# Designing a nanobody against a YtkA-like protein

The target is a YtkA-like domain-containing protein from Macrococcus.

Target sequence: MKKVLLLMVVSMLLVACNGKKEIKVEEQPKANEMSRFSVKITEGGKAVDDFKGTATFQMKGMDHGTIEANLNHQQDGIYENEIKLPMAGKWTAKIKGNNIDKTIELDIK

Starting nanobody: QLQLVESGGGLVQAGGSMRLSCAASRNIVKYDVGWHRQAPGKQRELVAKIWGTAPDYADSVKGRFTISRDNTKNTVYLQMNSLKVEDTAVYYCAAEDPQTLEEYWGQGTQVTVSS

Co-folded model of the target and the binder:
Amino acid sequence: MKKVLLLMVVSMLLVACNGKKEIKVEEQPKANEMSRFSVKITEGGKAVDDFKGTATFQMKGMDHGTIEANLNHQQDGIYENEIKLPMAGKWTAKIKGNNIDKTIELDIK
Amino acid sequence: QLQLVESGGGLVQAGGSMRLSCAASRNIVKYDVGWHRQAPGKQRELVAKIWGTAPDYADSVKGRFTISRDNTKNTVYLQMNSLKVEDTAVYYCAAEDPQTLEEYWGQGTQVTVSS
Repeated sequence: MKKVLLLMVVSMLLVACNGKKEIKVEEQPKANEMSRFSVKITEGGKAVDDFKGTATFQMKGMDHGTIEANLNHQQDGIYENEIKLPMAGKWTAKIKGNNIDKTIELDIK
Repeated sequence: QLQLVESGGGLVQAGGSMRLSCAASRNIVKYDVGWHRQAPGKQRELVAKIWGTAPDYADSVKGRFTISRDNTKNTVYLQMNSLKVEDTAVYYCAAEDPQTLEEYWGQGTQVTVSS
């Protein structure tokens, strides 16, 4: 086999081994009531079932505090908690833990 | 514990104005703070609330009432303009920690609007 083809295969395997970390919002909370927030966490298309971390919610464009919740594992890469967001509008949720640090935008009703 | 003390209530003619104050015993920056009212024989209702700089109002008071806060004085205000007889109630200051959901309530101040 040619050395150039082997180097390409090794480089592709290194990228595949690192796997793309993705977070999908399965359920977003509602304003002014206790409601469910859930996400699915995958790496390279496979469920991540050992994540330990938090979601930190911040309203966009406002100079006030954040709201933090632990993300509790359910199954098949799904993590959840209940939370009360005091205002409707544009929010960010920062998902952080296990070398994951991703910010998601939410439009809370 | 967070303590809230309302002041500024009293008797006012319809069409008049009144300003309520809610003094907090400590810093209120993190809290969702607001005013509720209870008229005789009625359930207590939200009037206005503020979290950070974002206010929210009951439909019945929009355009007439303004909530504000002064974090340096740990105080929340309710400016009430164009008062109506139906605004007669005991007004309560309340705060909620949005992280823990703990609630704190004042003792209330009477507002009476005469025709």

The site combines target strand residues Met59, Ile67, Glu68 and Trp91 with loop residues including Asn32, Met62, Lys84, Pro86 and Met87. Numbering is sequential along each chain, not by an antibody scheme, and CDR1 to CDR3 are the nanobody's binding loops.

Every structure and binding outcome here is computed, and nothing is measured. Each design makes one swap in the best design so far.

## 1. What happens when binder Pro55 becomes Thr?

With Pro55 to Thr, predicted binding is far weaker. This CDR2 proline has no steady target contact, yet the variant cannot be placed reliably on the target. The contacts do not explain the loss.

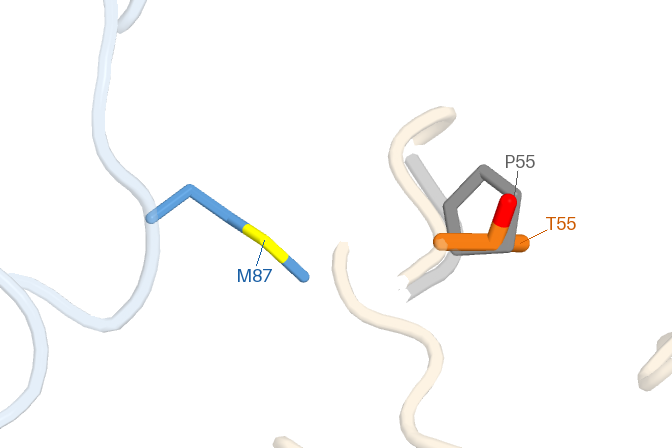
Pro55 to Thr overlaid on the earlier pose near target Met87, with the old side chain gray, the new one orange and target residues blue. In every panel, a dashed line is a polar contact in that particular model; only those that persist from model to model count as bonds in the text.

## 2. How does Tyr fare in place of binder Trp51?

Trp51 to Tyr is predicted to be very damaging. The CDR2 tryptophan lies against target Gly65, Ile67, Pro86, Met87 and Trp91, while the variant has no dependable pose. The starting interface may rely on the larger ring.

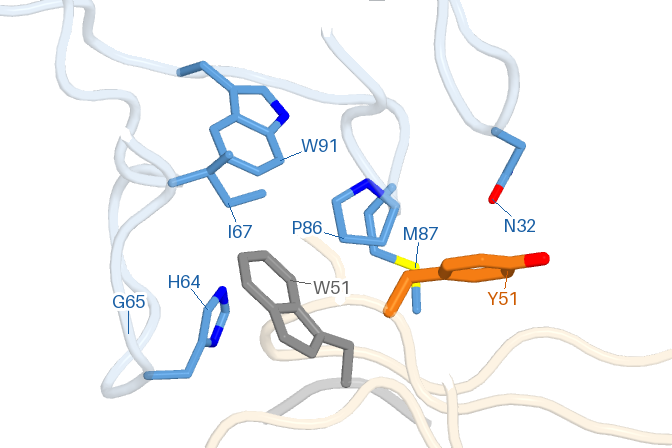
Trp51 to Tyr overlaid on the earlier pose, with target Ile67, Pro86, Met87 and Trp91.

## 3. What about Leu at binder position 51?

Predicted affinity decreases sharply with Trp51 to Leu. No convincing complex emerges. Leucine is hydrophobic too, but probably cannot span the patch from target Ile67 to Trp91 as the broad, flat indole does.

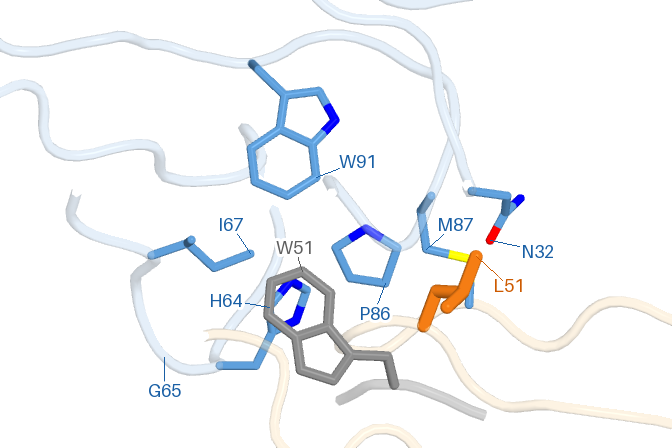
Trp51 to Leu overlaid on the earlier pose, with target Ile67, Pro86, Met87 and Trp91.

## 4. What does Val do in place of binder Thr53?

The Thr53 to Val design is predicted to bind far worse. This CDR2 threonine only grazes target Met62, and the variant's placement is uncertain. Valine has a similar shape, so the missing hydroxyl may matter to the loop itself.

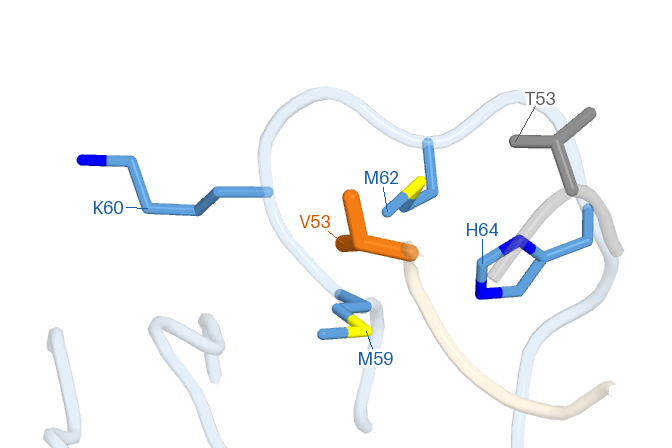
Thr53 to Val overlaid on the earlier pose, with target Met59, Met62 and His64.

## 5. What if binder Asp32 becomes Asn?

Asp32 to Asn makes predicted binding much weaker. The CDR1 aspartate sits at the edge of target Pro86, and its neutral counterpart yields no reliable complex. Removing the charge alone evidently does not help.

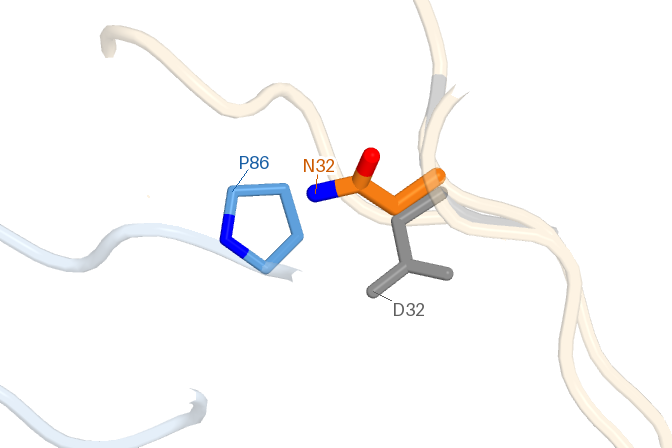
Asp32 to Asn overlaid on the earlier pose, with target Pro86.

## 6. How does Tyr behave at binder position 56?

Asp56 to Tyr is predicted to be strongly damaging. The CDR2 aspartate lightly brushes target Asn32, and with tyrosine the binder has no settled position. So slight a contact does not account for the drop.

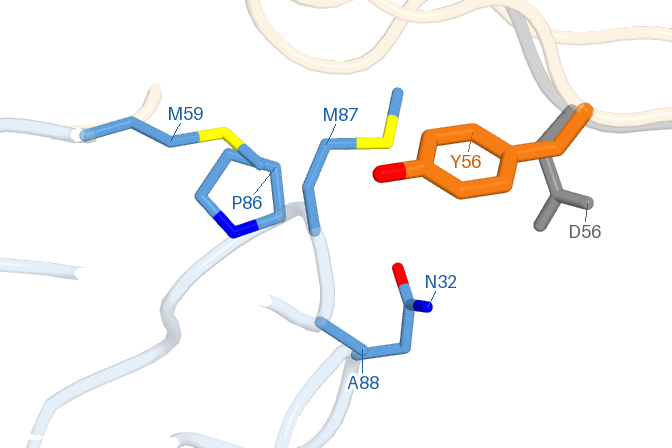
Asp56 to Tyr overlaid on the earlier pose, with target Asn32, Pro86 and Met87.

## 7. What does Phe do in place of binder Thr53?

With Thr53 to Phe, predicted affinity decreases greatly. The faint contact with target Met62 gives way to an uncertain pose. Both hydrophobic replacements fare badly, suggesting that the starting loop prefers a polar residue here.

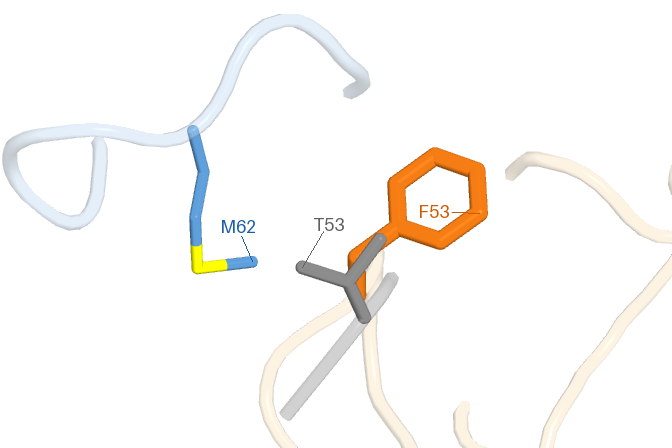
Thr53 to Phe, with target Met62.

## 8. What happens when binder Leu101 becomes Lys?

Predicted binding is far weaker after Leu101 to Lys. The CDR3 leucine rests on target Met34 and Lys84, whereas the variant cannot be confidently positioned. A positive charge beside Lys84 may repel it and disturb its salt bridge with binder Glu96.

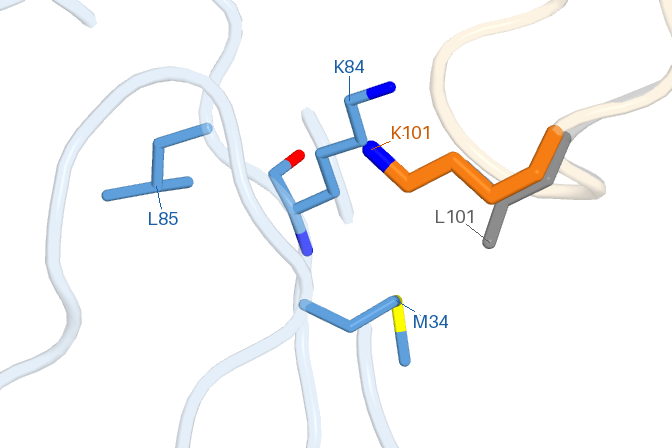
Leu101 to Lys overlaid on the earlier pose, with target Met34 and Lys84.

## 9. How does Glu fare at binder position 51?

The Trp51 to Glu design is predicted to bind much worse. It has no trustworthy pose. Glutamate would put a charge among target Ile67, Pro86, Met87 and Trp91, which probably offer little to replace the water it must shed.

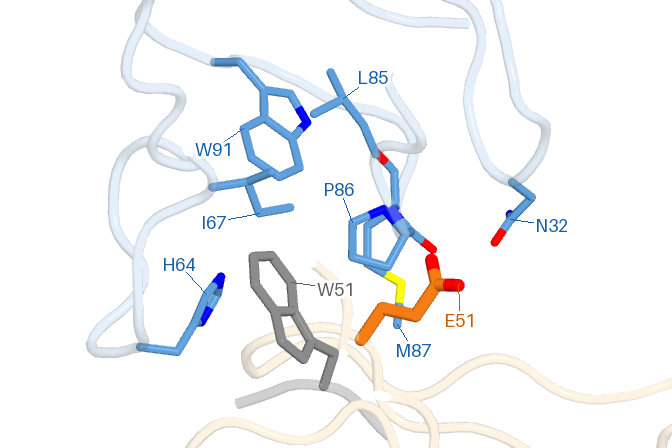
Trp51 to Glu overlaid on the earlier pose, with target Ile67, Pro86, Met87 and Trp91.

## 10. What if binder Asp32 becomes Leu?

Predicted affinity increases greatly with Asp32 to Leu, and this replaces the start as the best design so far. Leucine packs against target Pro86, which aspartate hardly reaches, and binder Trp51 gains contact with target Met59. Since asparagine does not help here, the benefit probably comes from nonpolar surface meeting the proline ring, beyond the simple loss of charge.

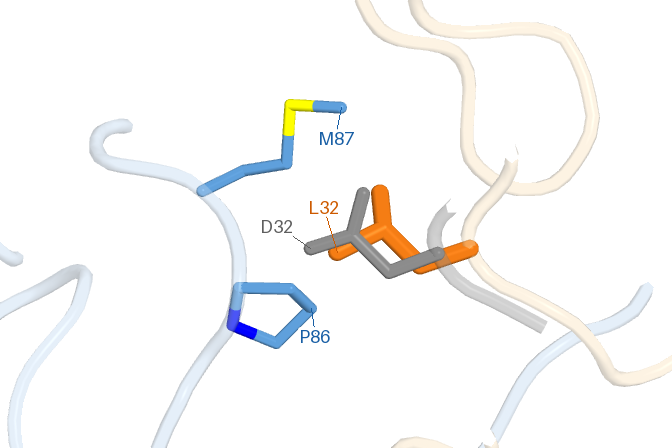
Asp32 to Leu, with target Pro86 and Met87.

## 11. What does Asn do in place of binder Lys30?

Lys30 to Asn makes predicted binding weaker, so lysine stays. This CDR1 lysine has no steady contact, while asparagine hydrogen-bonds to the backbone of target Thr66. However, binder Trp51 loses its packing with target Met62, which may outweigh the new bond.

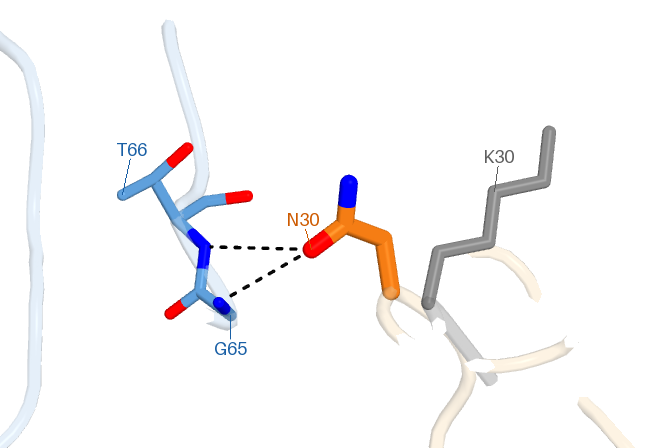
Lys30 to Asn, with target Gly65 and Thr66.

## 12. How does Tyr fare at binder position 51 alongside Leu32?

Trp51 to Tyr is now predicted to be advantageous, and it is carried forward. Tyrosine keeps target Met59, Met62, Pro86, Met87 and Trp91 but gives up Gly65 and Ile67. Binder Ala54 gains contact with target Met59, and binder Pro98 with target Pro86.

The same swap is predicted to be very damaging in design 2, which differs only at position 32. With Leu32 providing a second anchor, the smaller ring may let the neighboring residues settle closer.

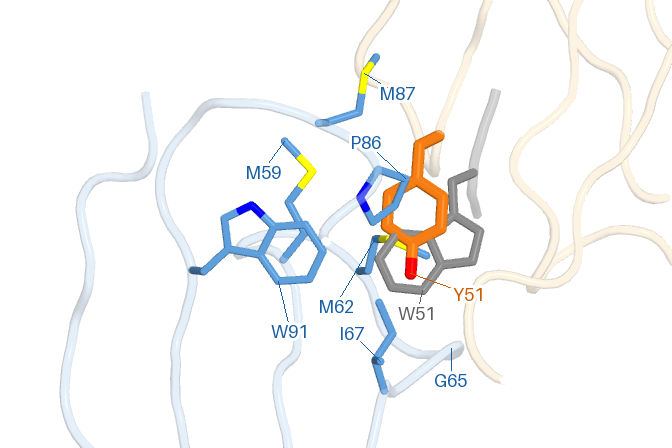
Trp51 to Tyr, with target Met59, Met62, Pro86, Met87 and Trp91.

## 13. What does Asn do at binder position 30 alongside Tyr51?

With Lys30 to Asn, this design is predicted to bind far worse. Lysine only skims target Gly65, yet the variant has no reliable pose. The predictions favor lysine in both settings, for reasons its own contacts do not reveal.

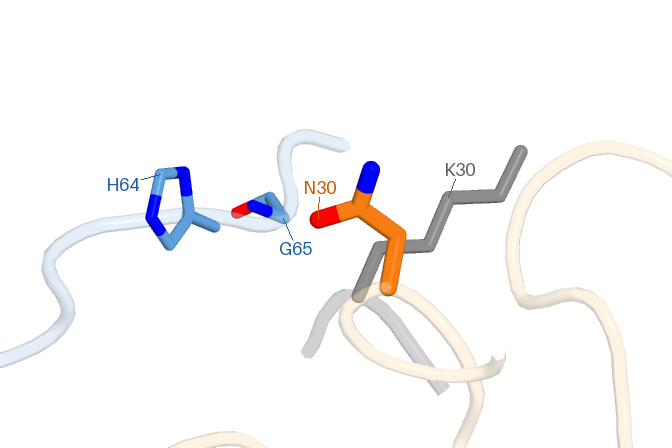
Lys30 to Asn, with target His64 and Gly65.

## 14. What if binder Pro55 becomes Thr alongside Leu32 and Tyr51?

Predicted binding is stronger with Pro55 to Thr, making this the best design so far. Both residues make only glancing contact with target Met87, but neighboring binder Ala54 now packs against it. Removing proline's backbone constraint may let CDR2 adjust. Given design 1, that freedom seems useful only once the interface is better anchored.

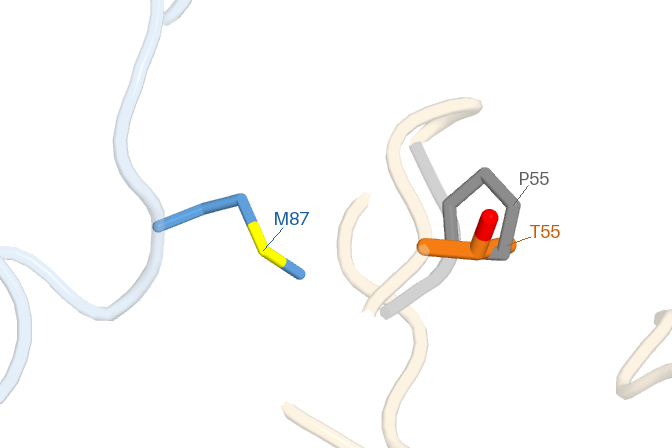
Pro55 to Thr, with target Met87.

## 15. How does Trp behave in place of binder Ala54?

Predicted affinity decreases with Ala54 to Trp, so alanine stays. Alanine contacts both target Met59 and Met87, while tryptophan keeps only Met59, and binder Asp56 comes against Met87 instead. A small side chain seems to fit the two methionines better.

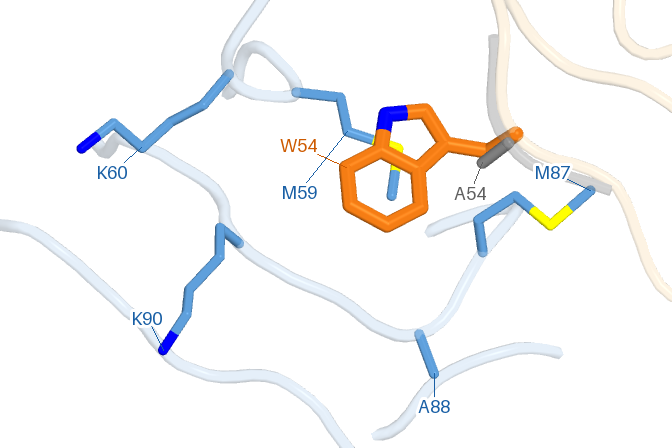
Ala54 to Trp, with target Met59 and Met87.

## 16. What happens when binder Gln99 becomes Tyr?

Gln99 to Tyr is predicted to be very damaging. The CDR3 glutamine hydrogen-bonds to the backbone of target Glu68, and tyrosine trades that bond for packing against target Ile67 and Glu68. Along this strand, a well-placed polar group appears to be worth more than added surface.

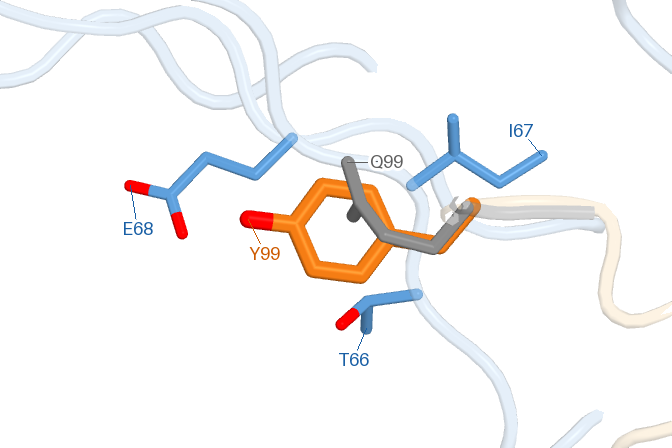
Gln99 to Tyr, with target Thr66, Ile67 and Glu68.

## 17. What about Met at binder position 56?

The Asp56 to Met design is predicted to bind worse. Old and new side chains both just brush target Met87, so the hydrophobic residue adds no packing. The contacts leave the loss unexplained.

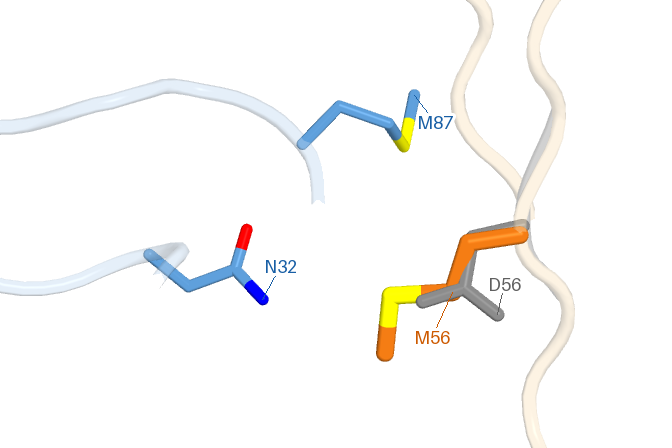
Asp56 to Met, with target Asn32 and Met87.

## 18. What does Ser do in place of binder Lys49?

After Lys49 to Ser, predicted binding is weaker. The CDR2 lysine hydrogen-bonds to target Asn32 and the backbone of Pro86, and lies along Met87. Serine, presumably too short, loses both bonds and scarcely reaches Met87. A new contact between binder Asp56 and target Met87 does not compensate.

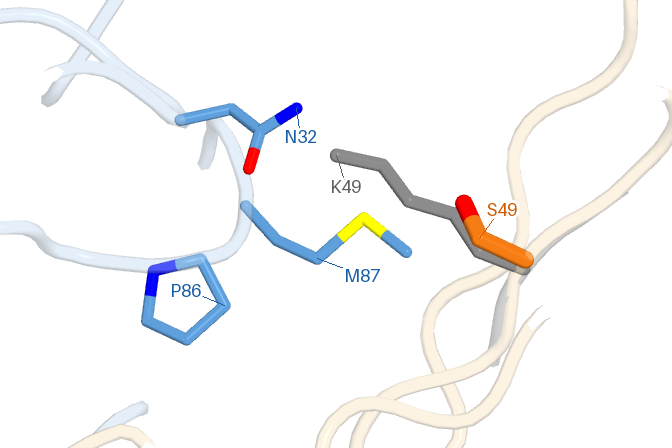
Lys49 to Ser, with target Asn32, Pro86 and Met87.

## Which design is best overall?

Design 14 carries Asp32 to Leu, Trp51 to Tyr and Pro55 to Thr. It is predicted to bind far better than the start, with a confidently modelled interface.

Final sequence: QLQLVESGGGLVQAGGSMRLSCAASRNIVKYLVGWHRQAPGKQRELVAKIYGTATDYADSVKGRFTISRDNTKNTVYLQMNSLKVEDTAVYYCAAEDPQTLEEYWGQGTQVTVSS

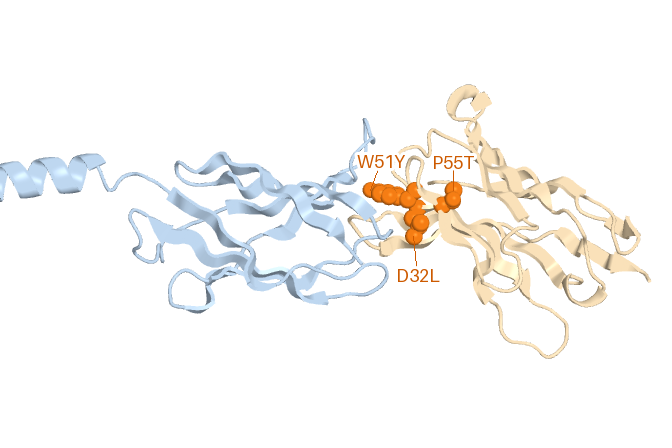
The final complex, with the target pale blue, the binder pale orange and the side chains that differ from the start as orange spheres.

## What does this target want from a binder?

The predictions favor close hydrophobic packing around target Pro86, Trp91 and the methionines at 59, 62 and 87. The binder supplies it with nonpolar Leu32, an aromatic ring at 51, small Ala54, and Pro98, which also reaches target Ile67. Tyr51 is favored once Leu32 is present, and Thr55 once both are, so a swap that fares badly early can be worth retesting.

Around this patch, they favor specific polar partners: long binder Lys49 for target Asn32 and the Pro86 backbone, Gln99 for the target Glu68 backbone, and Glu96, present throughout but never varied, for target Lys84.

They disfavor leucine or glutamate at binder position 51, lysine in place of Leu101, bulk at 54, and swaps that sacrifice the hydrogen bonds at 49 or 99. They also argue against asparagine at 30 or 32, and against making Thr53 or Asp56 hydrophobic merely because target methionines lie nearby.